# Fitting a minibinder to a DUF4265 protein

The surface this binder covers is a set of strands, bordered by loops and helices, where nonpolar side chains lie among charged ones. It belongs to a DUF4265 domain-containing protein from Betaproteobacteria.

Target: MHLFSENLAVEVSSYYRNIVLGHGATPKVFTMVNSDGDQYLFFIDDLQMERADEDQFLAYIVKEHDAVTYARGTLVIVEKNQQFIEFAVVDKDDEQAIVCSAELTRDMEDKPIGLSEFEKTLVKRDSIVFGHLYDPVKLSDEKIEDFESLWEEMKPKILHRTMGL

Starting 84-residue binder: MRTFVARFEHDGREVSIYFDEDDDGDDEAVIILIDGEEREIPADYDAYAALKHGESPAAKKLIEAVAAIAGISPDELLEIILSQ

Folding the sequences together gives this model.
């Protein structure tokens, strides 16, 4: 397990707690870190892409920024009334991934009012639907140009910082 | 559009499980067919995706709901899903 994987799990847990309980939102979150600790974080919701294009874009930026660890999180709903915040942390050189999950509680007006502690579980990376972002992706020159333009448009909404380890 | 999850026989009845994903993203659900009779459990794509590892609380809740309809234990259902 890479050092960034454990630290990213802690950081994303704290970030989600703040967004959910502090701002009442449940966005899809993506973050990635390179070997120097350079980190990008943004809401996947802001991409406004179909799932297949979204996966290609994420794989592209993971490669372009030499990410060694990434995390993707989202709201998960089962039977309408069972809700969780779940994210997975994927390391480039690890066959296992970290899945973190917390149960979300809402009031009668559907406002988030409770989020349990995140429970951490190790799973096989191959069992994560988005665990293959390091795999090569064939992209046309036009698609690459579109993705680079999108990344530039996204910059005002992207948090960029150096991870403090 | 329906993605195959599992097929097995239990108590002489054929059980088939699919994930039904609407093109516009509405009304996503796990579909259970018992000798062709259809039942469903609302679940979004990310809940369905968690079934591939079966380890998160969300995956476990979905497995419990599906197993109850299928008439088998959650542990037995998970083993069937992971063996597909």
């Amino acid at each position: 397990m890479h050092l960034f994987s454990e630290n990213l799990a802690v950081e994303v847990s704290s970030y989600y707690r703040n967004i959910v309980l502090g701002h009442g939102a449940t966005p899809k979150v993506f973050t990635m870190v390179n070997s120097d600790g350079d980190q990008y974080l943004f809401f996947i919701d802001d991409l406004q892409m179909e799932r297949a294009d979204e996966d290609q874009f994420l794989a592209y930026i993971v490669k372009e920024h030499d990410a060694v660890t990434y995390a993707r999180g989202t709201l998960v709903i089962v039977e309408k009334n069972q809700q969780f915040i779940e994210f997975a942390v994927v390391d480039k050189d690890d066959e296992q991934a970290i899945v973190c999950s917390a149960e979300l509680t809402r009031d009668m007006e559907d406002k988030p009012i409770g989020l349990s502690e995140f429970e951490k579980t190790l799973v096989k990376r191959d069992s994560i639907v988005f665990g293959h972002l390091y795999d090569p992706v064939k992209l046309s020159d036009e698609k690459i140009e579109d993705f680079e333009s999108l990344w530039e448009e996204m910059k005002p909404k992207i948090l960029h910082r150096t991870m403090g380890l | 559009m329906r993605t195959f999850v599992a097929r097995f026989e239990h108590d002489g009845r054929e059980v088939s499980i699919y994930f039904d994903e609407d093109d516009d993203g509405d009304d996503e659900a796990v579909i259970i067919l018992i000798d062709g009779e259809e039942r469903e459990i609302p679940a979004d794509y990310d809940a369905y995706a968690a079934l591939k590892h079966g380890e998160s609380p969300a995956a476990k809740k979905l497995i419990e709901a599906v197993a109850a309809i299928a008439g088998i234990s959650p542990d037995e259902l998970l083993e069937i899903i992971l063996s597909q």

Every structure and binding effect here is a model's computed judgment, not a measurement. Each trial alters the incumbent, the best design so far, and swaps carry forward only when the variant replaces it.

## Trial 1: H53N and I63V

Is binding worse or better with H53N and I63V?

Prediction: Neither; it is about the same. Loop residue 53 keeps target V99 and trades its V123 contact for a hydrogen bond to target E86. Position 63, in helix 2, has no steady target contact either way. Packing gains and losses elsewhere may cancel.

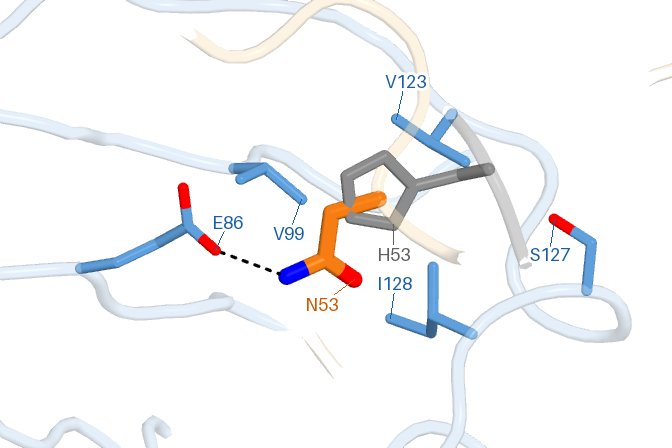
H53N, old side chain gray and new orange, with target E86, V99 and V123 in blue. Throughout, dashed lines are the polar contacts of just the one model drawn; only those that persist from model to model count as bonds in the text.

## Trial 2: I41N

Is I41N a good or bad idea for binding?

Prediction: Bad; binding drops sharply. In strand 4, I41 rests against target E79, whereas the asparagine variant cannot be placed reliably. This edge may need a nonpolar, strand-favoring residue.

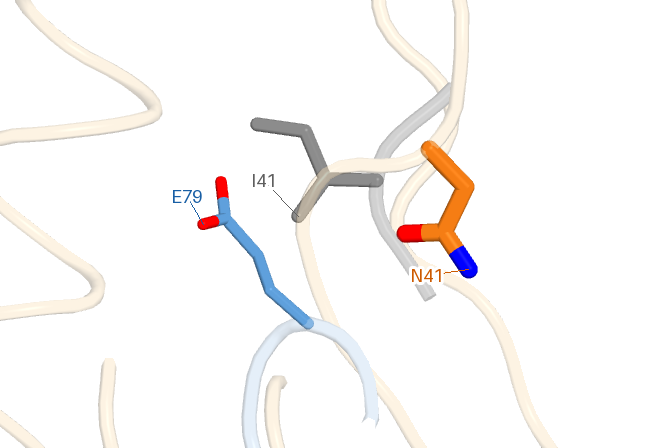
I41N overlaid on the incumbent's pose, beside target E79.

## Trial 3: P57H and A58I

What do P57H and A58I do to affinity?

Prediction: They reduce it greatly. In helix 2, P57 meets target F84 and S101, and A58 meets target V76 and F84. No convincing arrangement survives the swaps. Crowding is plausible, from either larger side chain.

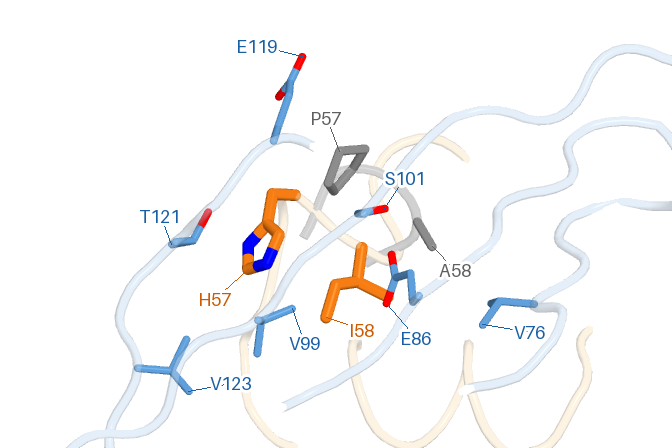
P57H and A58I overlaid on the incumbent's pose, near target V76, E86 and S101.

## Trial 4: D44W and S56I

Is the variant with D44W and S56I the better binder?

Prediction: No, it is far worse. These loop residues form hydrogen bonds, D44 to the backbone of target I77 and S56 to target E86. Losing either small polar side chain could explain why the variant's placement is uncertain.

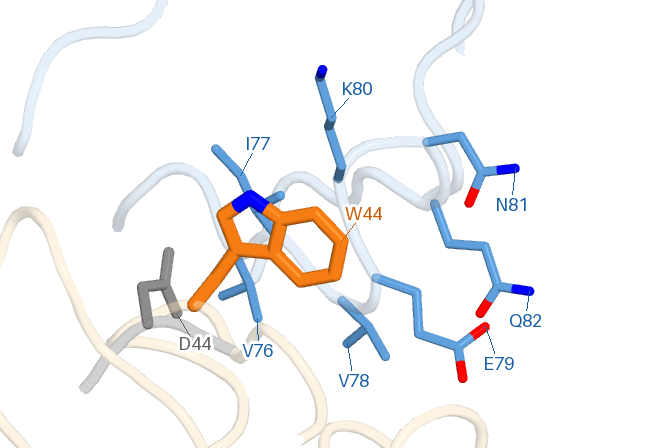
D44W overlaid on the incumbent's pose, near target V76, I77 and V78.

## Trial 5: H53N and P57L

Is binding worse or better with H53N and P57L?

Prediction: Better, and this becomes the incumbent. L57 keeps target F84 and S101, reaches A102 and E119, and hydrogen-bonds through its backbone to target E86 and S101. N53 retains only target V123. Leucine offers longer reach and a backbone NH that proline lacks, a likely benefit, although the pair shares the credit.

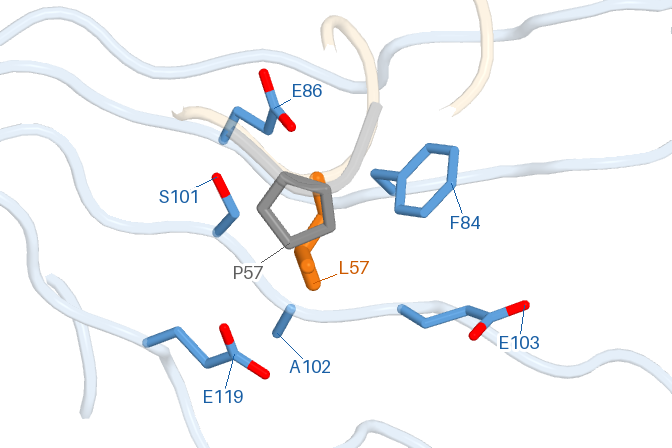
P57L among target F84, E86, S101, A102 and E119.

## Trial 6: E55R

Is E55R a good or bad idea?

Prediction: Good; affinity rises, and the swap is kept. This loop position lies against target T121 and V123 before and after, so contacts do not explain the gain. A positive charge may better suit a surface carrying target E86 and E119.

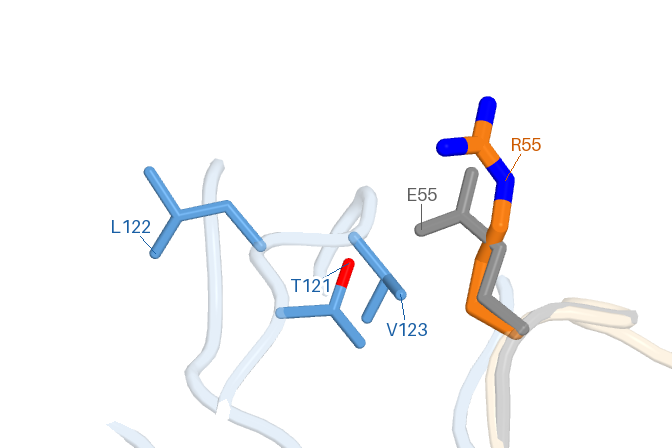
E55R beside target T121, L122 and V123.

## Trial 7: L62V

What does L62V do to affinity?

Prediction: It leaves it about level, so L62 stays. Both side chains reach target V78 from helix 2, suggesting that the shorter one suffices. Binder N53 also picks up target S127.

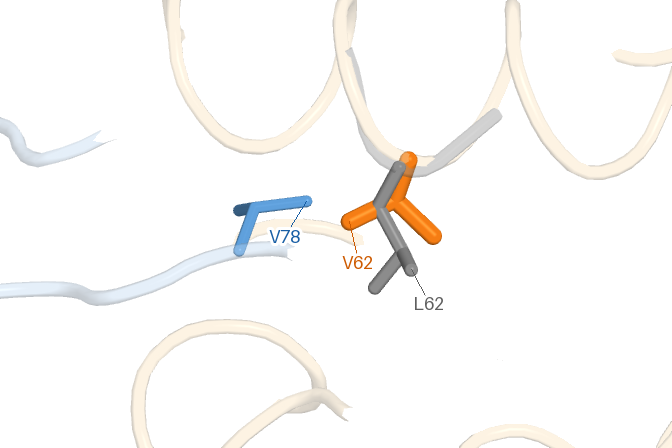
L62V beside target V78.

## Trial 8: A47L and K61Y

Do A47L and K61Y make a better binder?

Prediction: No, a far worse one. In helix 1, L47 presses on target V76 and V78, which alanine only grazes. In helix 2, Y61 keeps target Q82 and F84, adding V78 and a hydrogen bond to Q82. However, binder I41 and P42 lose target E79, and binder D44 loses a hydrogen bond to target I77. The added bulk may displace that edge.

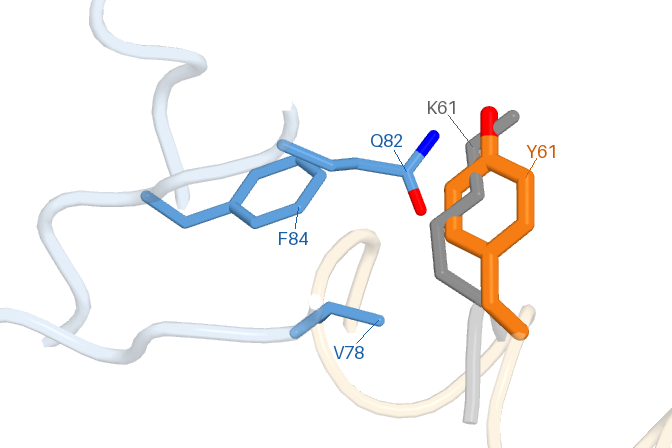
K61Y with target V78, Q82 and F84.

## Trial 9: A47W and L62I

Is binding worse or better with A47W and L62I?

Prediction: Much worse. Binder A47 skims target V76 through V78, and binder L62 touches V78; the variant has no dependable placement. Since position 62 tolerates valine, an oversized tryptophan is the likelier cause, though unproven.

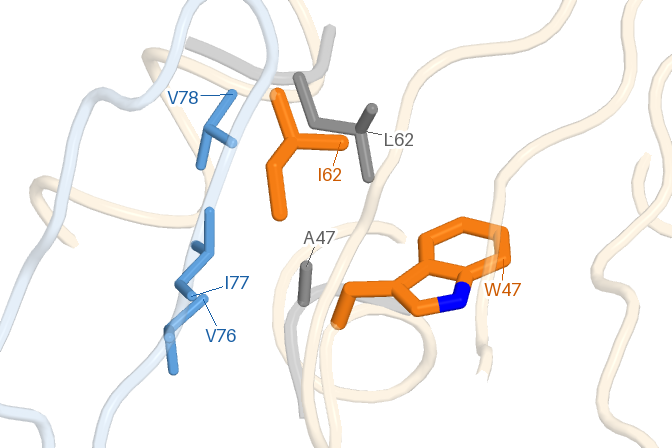
A47W and L62I near target V76, I77 and V78.

## Trial 10: E21N and A43L

Are E21N and A43L a good or bad idea?

Prediction: Bad; binding falls steeply. In strand 2, E21 forms a salt bridge with target R51, which neutral asparagine cannot do. Loop residue A43 brushes target I77, where leucine may not fit. Either could leave the complex as poorly defined as it is.

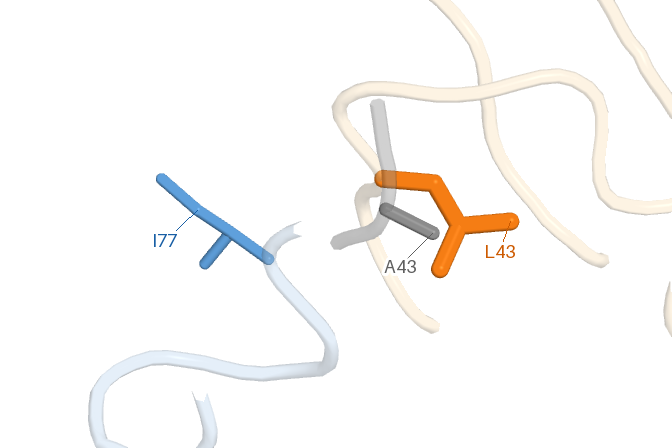
A43L beside target I77.

## Trial 11: A49L and L62M

What do A49L and L62M do to affinity?

Prediction: They reduce it. In helix 1, L49 keeps target V129 and adds F130, while M62 still meets target V78. Yet binder Y45 loses target V129 and binder N53 loses target V123, so the new packing may disturb neighboring contacts.

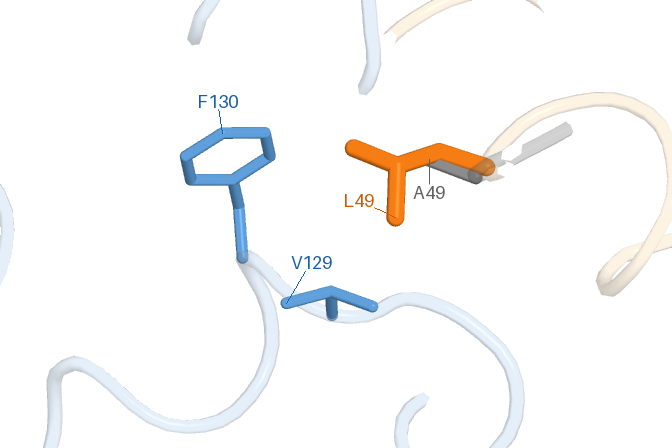
A49L with target V129 and F130.

## Trial 12: P42D and I63V

Is the variant with P42D and I63V the better binder?

Prediction: Yes, and both swaps carry forward. In strand 4, residue 42 still touches target K80 and now forms a salt bridge with it, giving up a backbone hydrogen bond to target E79. Binder D46 gains a salt bridge to target K28 and a hydrogen bond to T74, though some nearby contacts lapse. V63 makes no steady contact, so charge pairing is the likelier explanation, without being isolated.

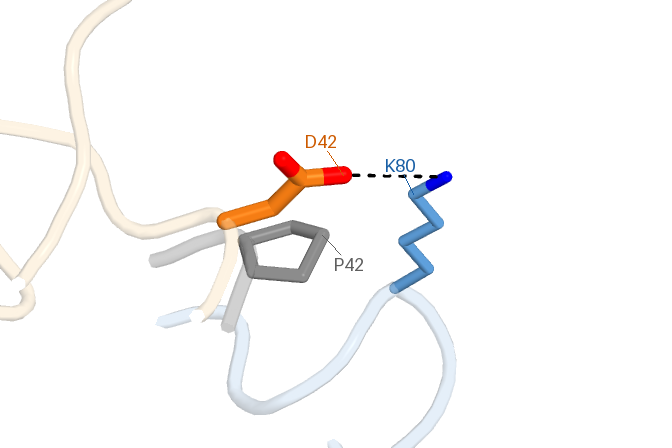
P42D beside target K80.

## Trial 13: A47S and L57P

Is binding worse or better with A47S and L57P?

Prediction: Far worse, with no trustworthy docking. Proline removes the leucine that spans target F84, S101, A102 and E119, along with its backbone NH. Serine puts a hydroxyl near nonpolar target V76 and I77. Both may contribute.

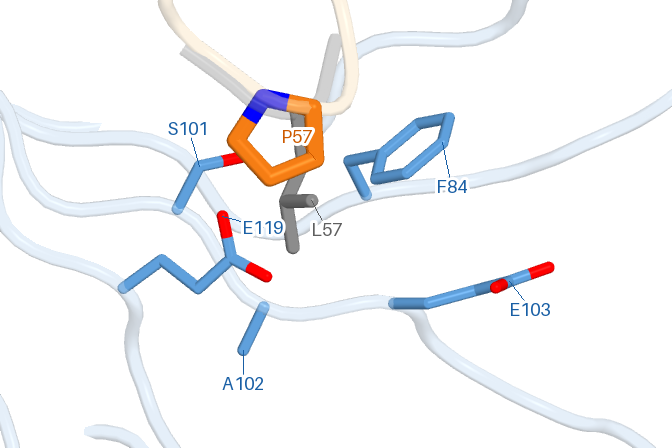
L57P among target F84, S101, A102 and E119.

## Trial 14: D46W and G54Y

Are D46W and G54Y a good or bad idea?

Prediction: Bad; binding drops heavily. In helix 1, W46 spreads over target residues including V76, F87 and F130, but forfeits salt bridges to target K28 and R72. In the loop, Y54 covers target V99, V123 and I128, where glycine scarcely meets V123. Extra packing apparently cannot repay the lost charge pairing or a disturbed fit.

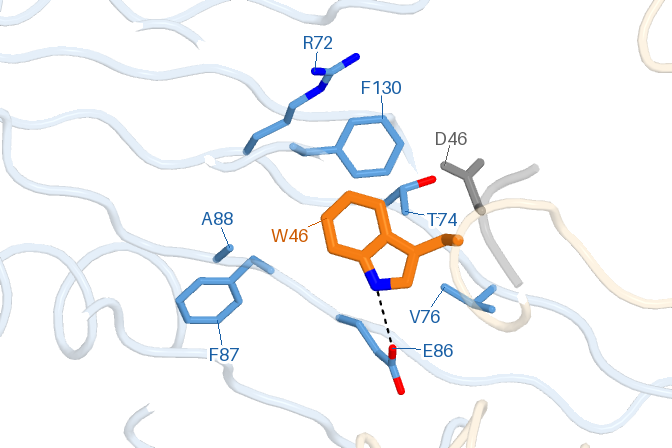
D46W among target R72, T74, V76, E86 and F130.

## Trial 15: Y48F and N53K

What do Y48F and N53K do to affinity?

Prediction: They reduce it greatly. In helix 1, residue 48 loses its hydroxyl and its hold on target V129. K53 replaces a hydrogen bond to target E86 with a salt bridge, but binder D46 loses its hydrogen bond to target T74, and binder A50 leaves target V76. Helix 1 may sit less well.

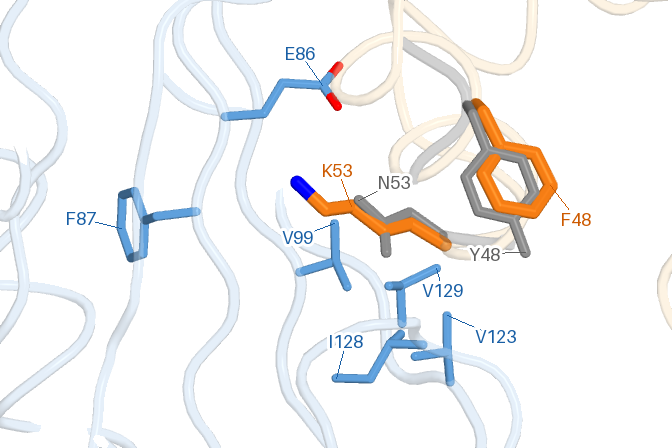
Y48F and N53K near target E86, V99, I128 and V129.

## Trial 16: E28W

Is the E28W variant the better binder?

Prediction: No, it is much worse. Either side chain at this loop position only grazes target R51, and binder D46 loses its hydrogen bond to target T74. These contacts hardly explain so large a drop; lost attraction to R51 may contribute.

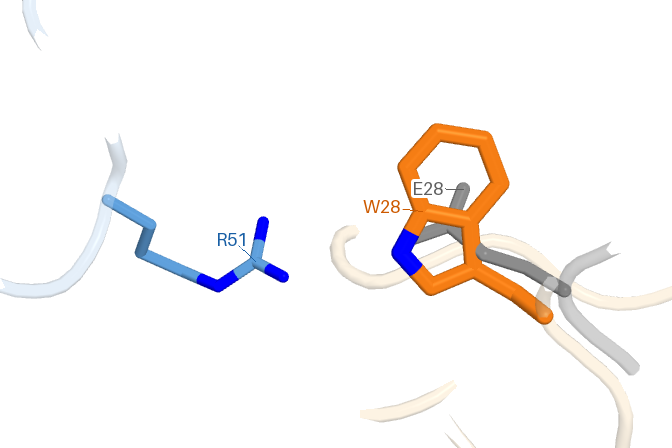
E28W beside target R51.

## Trial 17: A58N

Is binding worse or better with A58N?

Prediction: Far worse. Alanine nestles against target V76 and F84, and the asparagine variant finds no reliable fit. This nonpolar spot probably has little room, consistent with the earlier pair containing A58I.

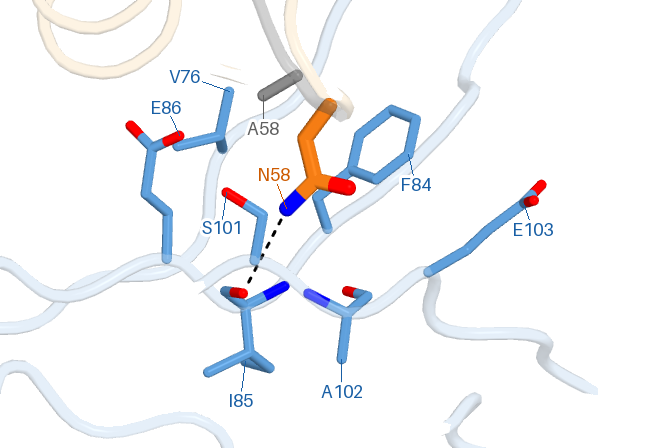
A58N near target V76, F84 and E86.

## What this target wants

The best design carries P42D, H53N, E55R, P57L and I63V. It is predicted to bind far better than the start, with a confidently modelled interface.

Final binder: MRTFVARFEHDGREVSIYFDEDDDGDDEAVIILIDGEEREIDADYDAYAALKNGRSLAAKKLVEAVAAIAGISPDELLEIILSQ

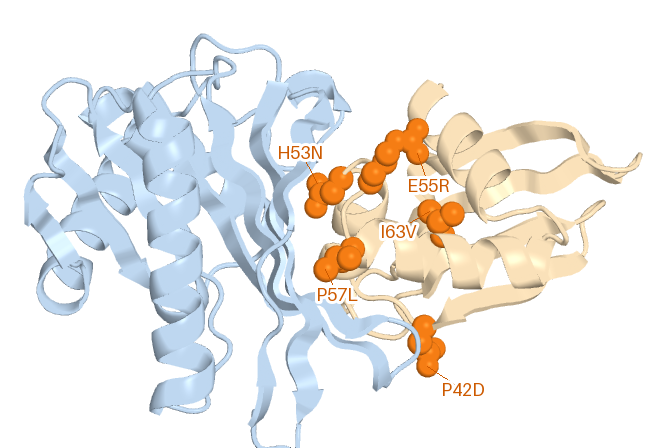
The final complex, target pale blue and binder pale orange, with side chains that differ from the start as orange spheres.

The predictions favor acidic binder residues facing the target's positive charges: E21 with target R51, D42 with target K80, and D46 with target K28 and R72. They also favor keeping binder E28 and I41 and placing arginine at 55, although none holds a steady contact in the final model.

Nonpolar contacts appear to need matched sizes. Binder Y45, Y48 and A49 gather around target V129, leucine at 57 reaches across target F84 and S101, and small A58 fits against target V76 and F84. At binder position 62, leucine or valine serves target V78. Small polar residues at 53 and 56 supply hydrogen bonds to target E86.

The predictions disfavor removing the acids at binder positions 21, 28 and 46, or enlarging the alanines at 43, 47, 49 and 58, though much of that evidence comes from paired swaps. A bulkier side chain can add contacts of its own while the modelled interface as a whole gets worse.